Q: The target is a Nudix hydrolase domain-containing protein from Bacillota.

Target sequence: MKFWLLNHEATIEDLNKFKFSNKKIGVIAHIENNNGEILLQQRGIKSRDENGLYEYIGGKVDPEDSSFKDAIIREIKEEAGSDLKLEVSDSKGIYHCCKNNVNWIFVIYIVKYIEGEIKIMEPDKCQGYKFCKIDDALNSELVTESCKFLIESIRDNILCM

Starting minibinder sequence: MTAEEIVREIRAINARTFELNQRTGEEAFRRHPGDGDAADRLFMRLFEERDRPYDREVDALMAELRALR

Predicted complex (target, then binder):
């Protein structure tokens, strides 16, 4: 697992610098409420790995997305509810991981949850959501190791300053 | 070291490893033109080897940062 913090908002040109032939580009969101709790998604029954574990909301960037920021807003609303009101920061963070011989390059967003009902919009892929205290997430065996790594890096201002 | 100094050092190391990743990828694809699977395997092996001292340094700095809490 490796991450980088750019000195500018992440662009497709930045992601194209990764020379992997089997590469996919995605977006993930660290979503906080006013109490400093983070929103985690429990993976559903149809997940091929990490079934029942908690992780960040995220997904693949679609060709129709006009920006990475639009992609993460679309992913959050598709998975957790169309009525959510969110405040999305510019992103400078890039995260690389290899899953099933695919090299994923994720743009990482810090998102403030303002209001709206959290809903399970994709029940085949998601068992539920919870707002979780950061320390509880970092100590949980039910949160993925990659998610804990990113949570710690964000809490410590390594990834998002 | 203060927490701010530790964070600044970690970010500096990560900036250097971003450039290392780019150069390592360029080398791997130059060595395996037309064979993306072989290039990807070489790239991952070379980057892991070359990044290891930086990764250890970041791990040590992260441990220092945790100790300040």
């Amino acid at each position: 697992m490796k991450f980088w913090l750019l000195n500018h908002e992440a662009t497709i040109e930045d992601l194209n610098k990764f020379k992997f032939s089997n590469k996919k580009i995605g977006v993930i969101a660290h979503i906080e409420n006013n109490n400093g709790e983070i929103l985690l998604q429990q993976r559903g029954i149809k997940s091929r790995d990490e079934n029942g574990l908690y992780e960040y909301i995220g997904g693949k960037v679609d060709p129709e997305d006009s920006s990475f920021k639009d992609a993460i807003i679309r992913e959050i609303k598709e998975e957790a509810g169309s009525d959510l009101k969110l405040e999305v920061s510019d992103s400078k963070g890039i995260y690389h991981c290899c899953k099933n011989n695919v090299n994923w390059i994720f743009v990482i967003y810090i998102v403030k949850y303002i209001e709206g009902e959290i809903k399970i919009m994709e029940p085949d892929k998601c068992q539920g959501y919870k707002f979780c205290k950061i320390d509880d997430a970092l100590n949980s065996e039910l949160v993925t190791e990659s998610c804990k790594f990113l949570i710690e890096s964000i809490r410590d201002n390594i990834l998002c300053m | 070291m203060t927490a701010e100094e530790i964070v600044r050092e970690i970010r500096a190391i990560n900036a250097r490893t971003f450039e290392l990743n780019q150069r390592t990828g360029e080398e791997a694809f130059r060595r395996h033109p037309g064979d993306g699977d072989a290039a990807d395997r070489l790239f991952m092996r070379l980057f892991e080897e070359r990044d290891r001292p930086y990764d250890r340094e970041v791990d040590a700095l992260m441990a220092e940062l945790r100790a300040l809490r």

All structures and binding outcomes here are computed predictions, not measurements.

The first round puts leucine in place of the binder's Phe43, a second-helix residue resting on target Phe20. What happens?

A: The mutation is predicted to destabilize the complex greatly, so the starting design remains the baseline. Leucine still meets Phe20, but binder Asp40 stops packing there and binder Phe47 loses target Lys2. A broad aromatic ring probably supports this patch better than a smaller, branched side chain.

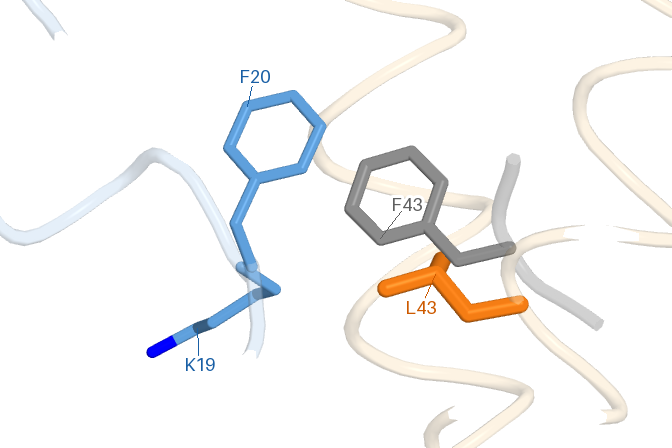
Leucine in place of Phe43 near target Lys19 and Phe20, with the old side chain gray, the new one orange and target residues blue. Here and below, any dashes link polar atoms that lie close in one sampled model; some don't hold up in repeat predictions, and the text doesn't count them.

Q: The binder's terminal Arg69 forms a salt bridge with target Asp156, but lies near the like charge of target Arg155. What about alanine there?

A: It ranks worse. Alanine makes no lasting contact, which suggests that the salt bridge is worth more than any relief from repulsion.

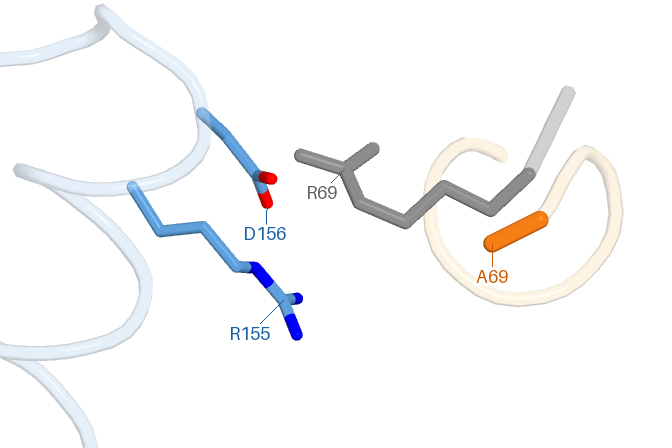
Alanine in place of Arg69, with target Arg155 and Asp156.

Q: In the binder's first helix, Ile10 touches target Ile158, Thr17 touches Lys2 and hydrogen-bonds to Trp4, and Phe29 lies against Lys19, Phe20 and Ser21. Suppose they become glutamate, isoleucine and leucine, respectively?

A: That design is far less likely to bind, by the model, and has no reliable placement on the target. Charging a hydrophobic contact, removing a hydroxyl and losing a ring could each contribute.

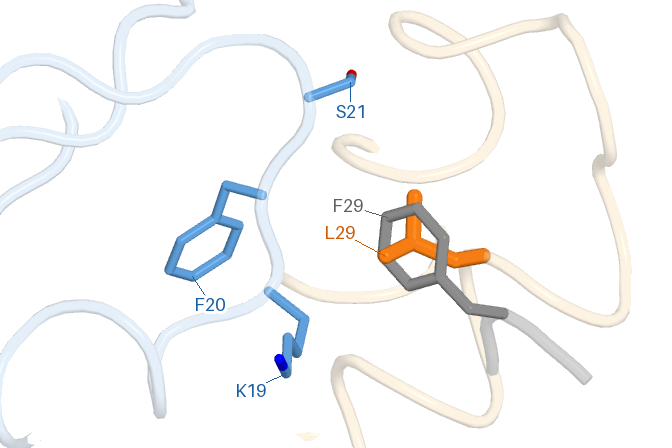
Leucine in place of Phe29, with target Lys19, Phe20 and Ser21.

Q: Next come tyrosine in place of binder Val7, glutamate in place of binder Phe18 and lysine in place of binder Arg69. The valine touches target Ile158, the phenylalanine meets Trp4, Leu6 and the target's own Phe18, and the arginine pairs with Asp156. How do they fare?

A: Together they are predicted to be severely deleterious, and the binding arrangement becomes uncertain. A carboxylate among hydrophobic side chains is a plausible cause, though this round cannot single it out.

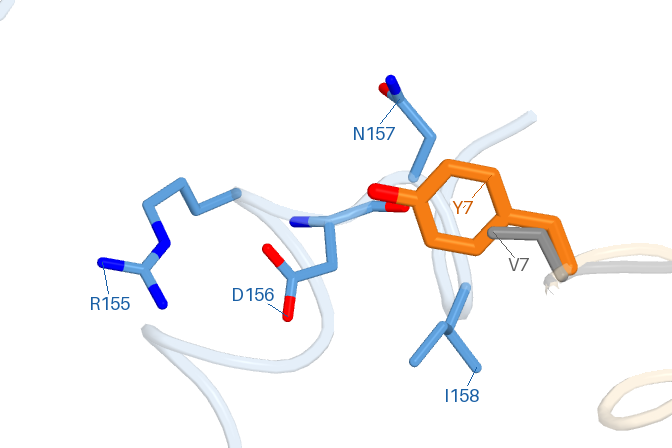
Tyrosine in place of Val7, overlaid on the earlier design's pose, with target residues Arg155 to Ile158.

Q: Binder Glu26 has no steady partner. Asp40 packs against target Phe20 and Ser21 and hydrogen-bonds to Ser21 and Asn22, while Met44 touches target Phe20 and His96. What if they become aspartate, glutamine and phenylalanine, in that order?

A: The design ranks much worse. Asp26 gains a salt bridge to target Lys19, but Gln40 only rests on Ser21, and Phe44 touches Cys98 instead of its old partners. The lost hydrogen bonds and Phe20 packing may outweigh the new charge pair.

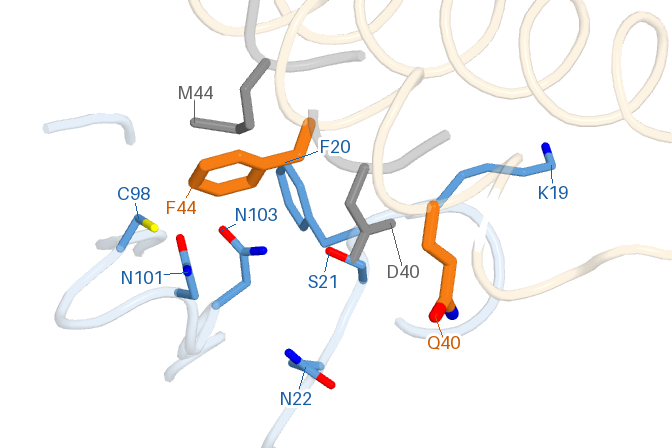
Glutamine in place of Asp40 and phenylalanine in place of Met44, with target Lys19 to Asn22, Cys98, Asn101 and Asn103.

Q: Asp37, in the binder's second helix, only grazes target Ser21. What does histidine do there?

A: It is predicted to be harmful. Histidine also just brushes Ser21, so the local contacts do not explain the result, although binder Met44 loses target Phe20 and His96.

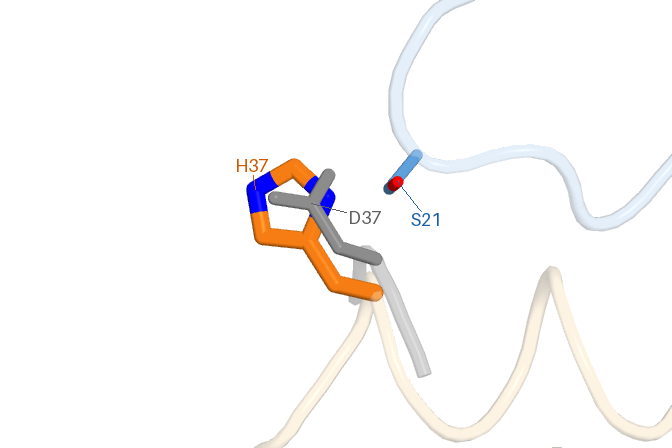
Histidine in place of Asp37, beside target Ser21.

Q: Now take methionine in place of binder Asn21, histidine in place of Phe29 and asparagine in place of Leu65. The old residues touch, respectively, target Trp4 and Phe18, the stretch from Lys19 to Ser21, and Asp156. What is the result?

A: The combination is predicted to stabilize the complex and becomes the baseline. Met21 meets the same aromatic rings, which should suit its nonpolar chain. His29 keeps a ring against Lys19 and Ser21 while hydrogen-bonding to the Lys19 backbone, and Asn65 hydrogen-bonds to Asp156. The credit cannot be assigned to any one mutation.

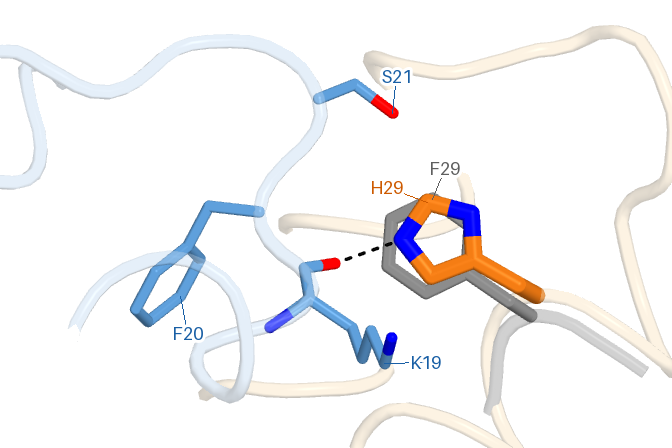
Histidine in place of Phe29, with target Lys19, Phe20 and Ser21.

Q: Gln22, in the binder's first helix, lies against target Lys17. How does glutamate compare?

A: It is predicted to be beneficial and joins the baseline. Glu22 keeps that packing. A negative charge near the lysine probably helps, although no salt bridge appears.

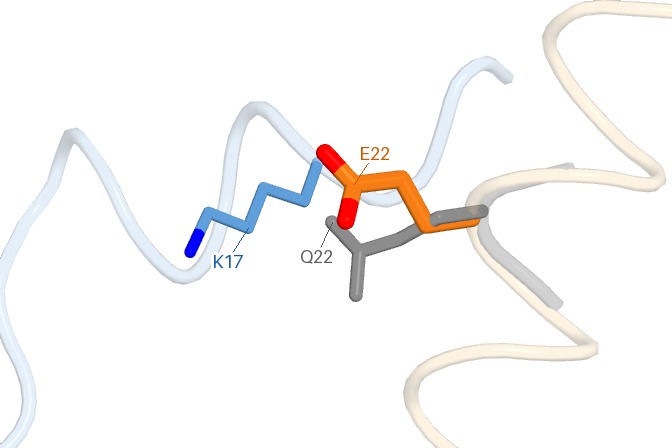
Glutamate in place of Gln22, beside target Lys17.

Q: Binder Asn14 now touches target Trp4 and hydrogen-bonds to the backbone of Phe3 and Leu5. Phe43 contacts target Lys19 and Phe20, and Arg69 still pairs with Asp156. What about threonine at 14, proline at 43 and phenylalanine at 69?

A: The model makes binding far less likely and finds no dependable pose. Proline could disrupt the second helix, and the other mutations remove an amide and a charge that served the interface. Their effects cannot be separated.

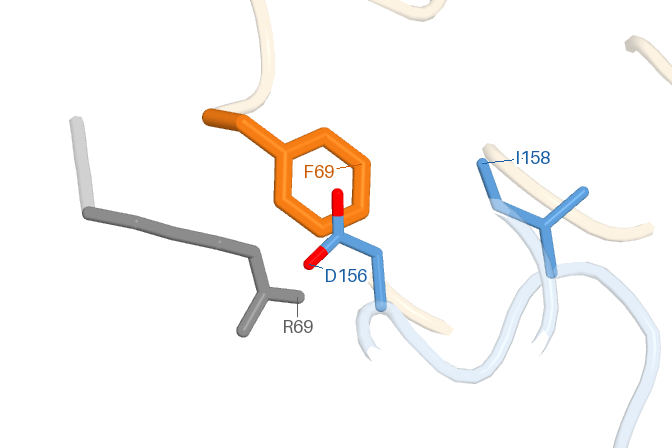
Phenylalanine in place of Arg69, overlaid on the earlier design's pose, with target Asp156 and Ile158.

Q: Binder Thr17 rests on target Lys2 and hydrogen-bonds to Trp4. What happens with serine?

A: The mutation is predicted to be neutral, and the baseline keeps threonine. Serine hydrogen-bonds to Lys2 instead, so either small hydroxyl side chain seems to find a partner.

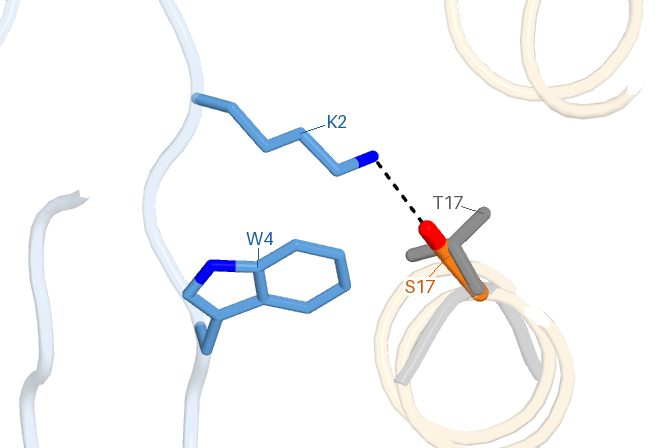
Serine in place of Thr17, with target Lys2 and Trp4.

Q: The binder's Phe18 sits among target Trp4, Leu6, Lys17 and Phe18. How does valine fare in its place?

A: It ranks worse. Valine reaches only Trp4, and binder Asn14 loses its hydrogen bonds to the target backbone. Valine is hydrophobic but apparently too small to fill the site.

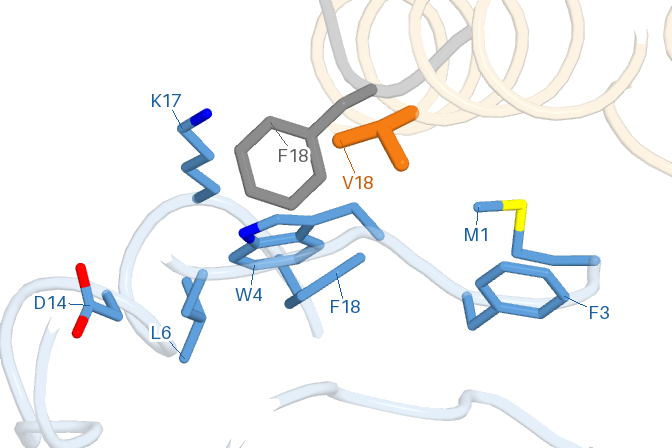
Valine in place of binder Phe18, with target Met1, Phe3, Trp4, Leu6, Asp14, Lys17 and Phe18.

Q: And lysine in place of that same phenylalanine?

A: It is predicted to be strongly deleterious. Lysine reaches target Trp4 and Phe18 but misses Leu6 and Lys17. A flexible chain probably replaces a flat ring poorly, especially when it brings a positive charge into a largely nonpolar site beside another lysine.

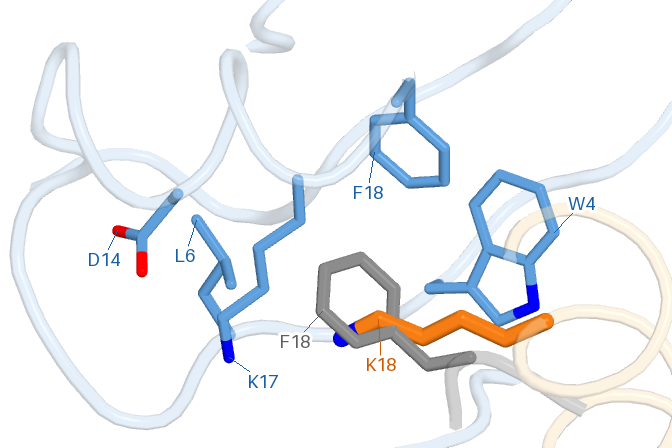
Lysine in place of binder Phe18, with target Trp4, Leu6, Asp14, Lys17 and Phe18.

Q: Binder Glu22 packs against target Lys17. What does asparagine do there?

A: That design is less likely to bind, by the model. The shorter, uncharged side chain scarcely reaches the lysine. With the earlier glutamine comparison, this suggests that charge matters here, and perhaps length too.

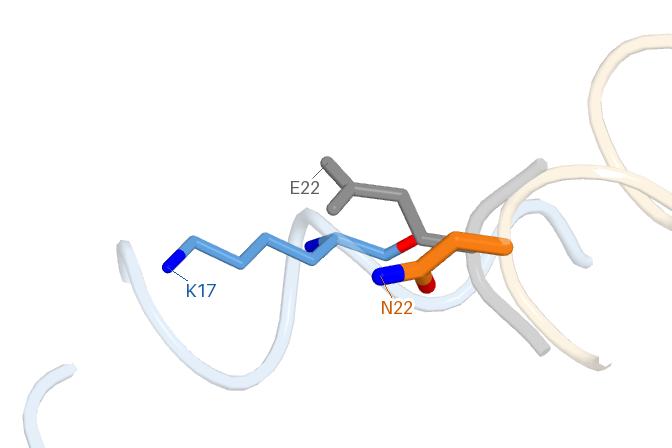
Asparagine in place of Glu22, beside target Lys17.

Q: Asn65, late in the binder's second helix, hydrogen-bonds to target Asp156. What if it returns to leucine?

A: The reversion is predicted to be helpful and is carried into the baseline. Leu65 now packs against target Leu159. Binder Val7 and Ile10 switch from target Ile158 to Cys160, and Arg11 trades a hydrogen bond to the Asn157 backbone for one to Asn7. Nonpolar packing seems to suit this region better, and the earlier joint gain probably came from Met21, His29 or both.

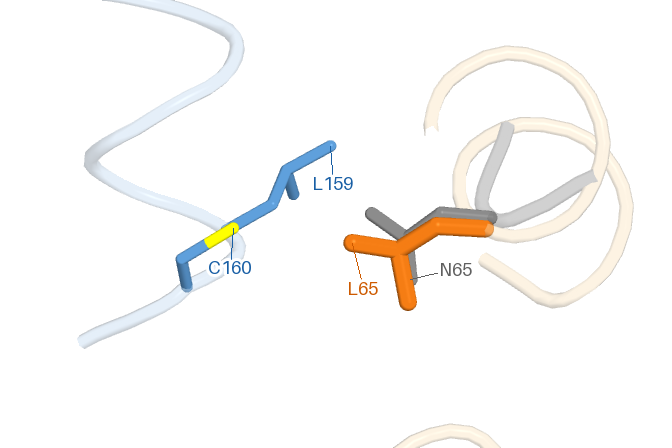
Leucine in place of Asn65, with the old binder overlaid on the new pose, near target Leu159 and Cys160.

Q: Binder Arg11 touches target Leu5 and hydrogen-bonds to Asn7 and the Cys160 backbone. Asn14 now only skims target Phe3, Trp4, Leu5 and Asn157, and Arg45 has no stable contact. What about glutamine at both 11 and 14, with glutamate at 45?

A: The set is predicted to destabilize the complex. Gln11 packs along target Leu5 to Asn7 and hydrogen-bonds to the Leu6 backbone, Gln14 meets Trp4 and bonds to the Leu5 backbone, and Glu45 stays unengaged. However, both Gln11 and binder Ile10 are out of contact with Cys160. Losing arginine's reach may matter, though no round tests that alone.

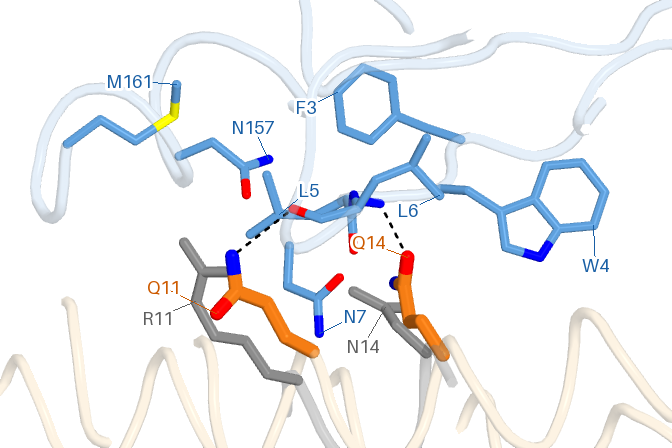
Glutamine in place of both Arg11 and Asn14, with target Phe3 to Asn7, Asn157 and Met161.

Q: In this baseline, binder Phe18 touches target Trp4, Leu6, Asp14, Lys17, Phe18 and Ile94. How does serine compare?

A: It ranks far worse. Serine retains only Trp4, and the binder shifts, with Val7 and Ile10 moving from target Cys160 back to Ile158. Such a small polar group probably leaves the site largely empty.

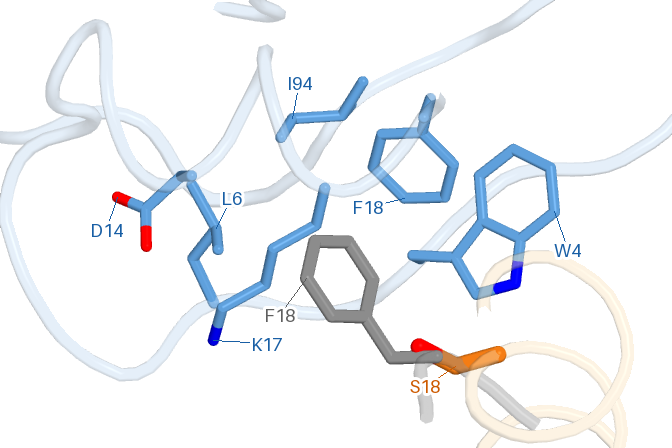
Serine in place of binder Phe18, with target Trp4, Leu6, Asp14, Lys17, Phe18 and Ile94.

Q: And glutamine in place of binder Phe18?

A: It is predicted to be harmful. Glutamine also touches only Trp4, and the binder shifts similarly. Like valine, lysine and serine, it seems unable to replace the ring's broad nonpolar surface.

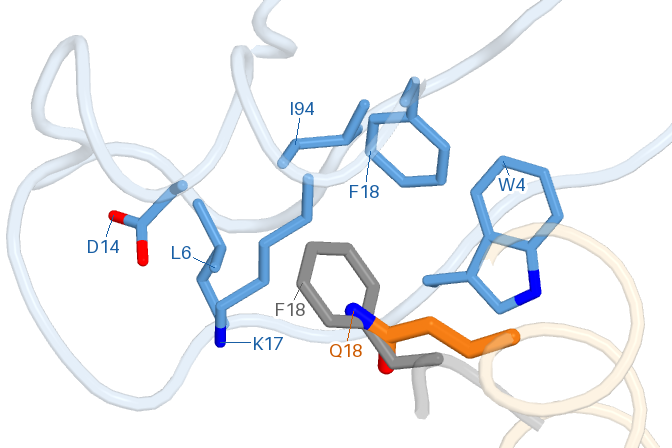
Glutamine in place of binder Phe18, with target Trp4, Leu6, Asp14, Lys17, Phe18 and Ile94.

Q: Which design is best overall?

A: The baseline with leucine restored at 65. It differs from the start by methionine in place of Asn21, glutamate in place of Gln22 and histidine in place of Phe29. It ranks far better than the start, and its predicted interface is confident.

Final sequence: MTAEEIVREIRAINARTFELMERTGEEAHRRHPGDGDAADRLFMRLFEERDRPYDREVDALMAELRALR

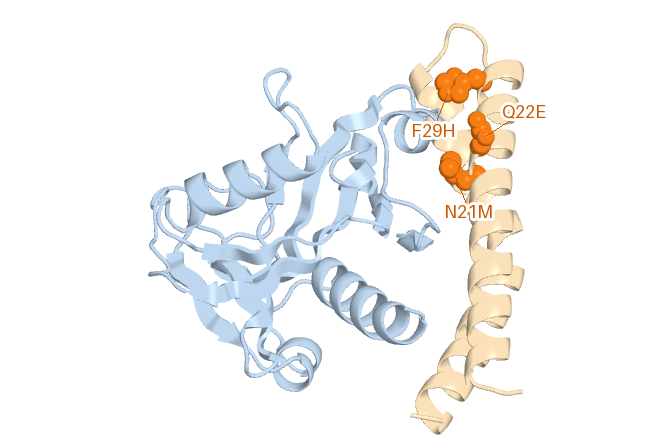
The final complex, with the target pale blue, the binder pale orange and side chains that differ from the start as orange spheres.

Q: What does this target want from a binder?

A: The predictions favor aromatic rings at binder position 18, in the site around target Trp4 and Phe18, and at 43, against target Phe20. They also favor glutamate at 22 beside target Lys17, leucine at 65 against Leu159, and arginine at 69 near the target's C-terminal end. Threonine and serine do about equally well at 17.

Methionine at 21 and histidine at 29 are supported only jointly. Binder Val7, Ile10 and Arg11 engage target Cys160, Asp40 bonds to the backbone of Ser21 and Asn22, Met44 covers Phe20, and Asp51 and Asp55 pair with Lys2, though none is tested alone.

The predictions argue against small, polar or charged replacements for binder Phe18, leucine at 43, asparagine at 22 or 65, histidine at 37 and alanine at 69. They also warn against giving up established packing for a new hydrogen bond or salt bridge.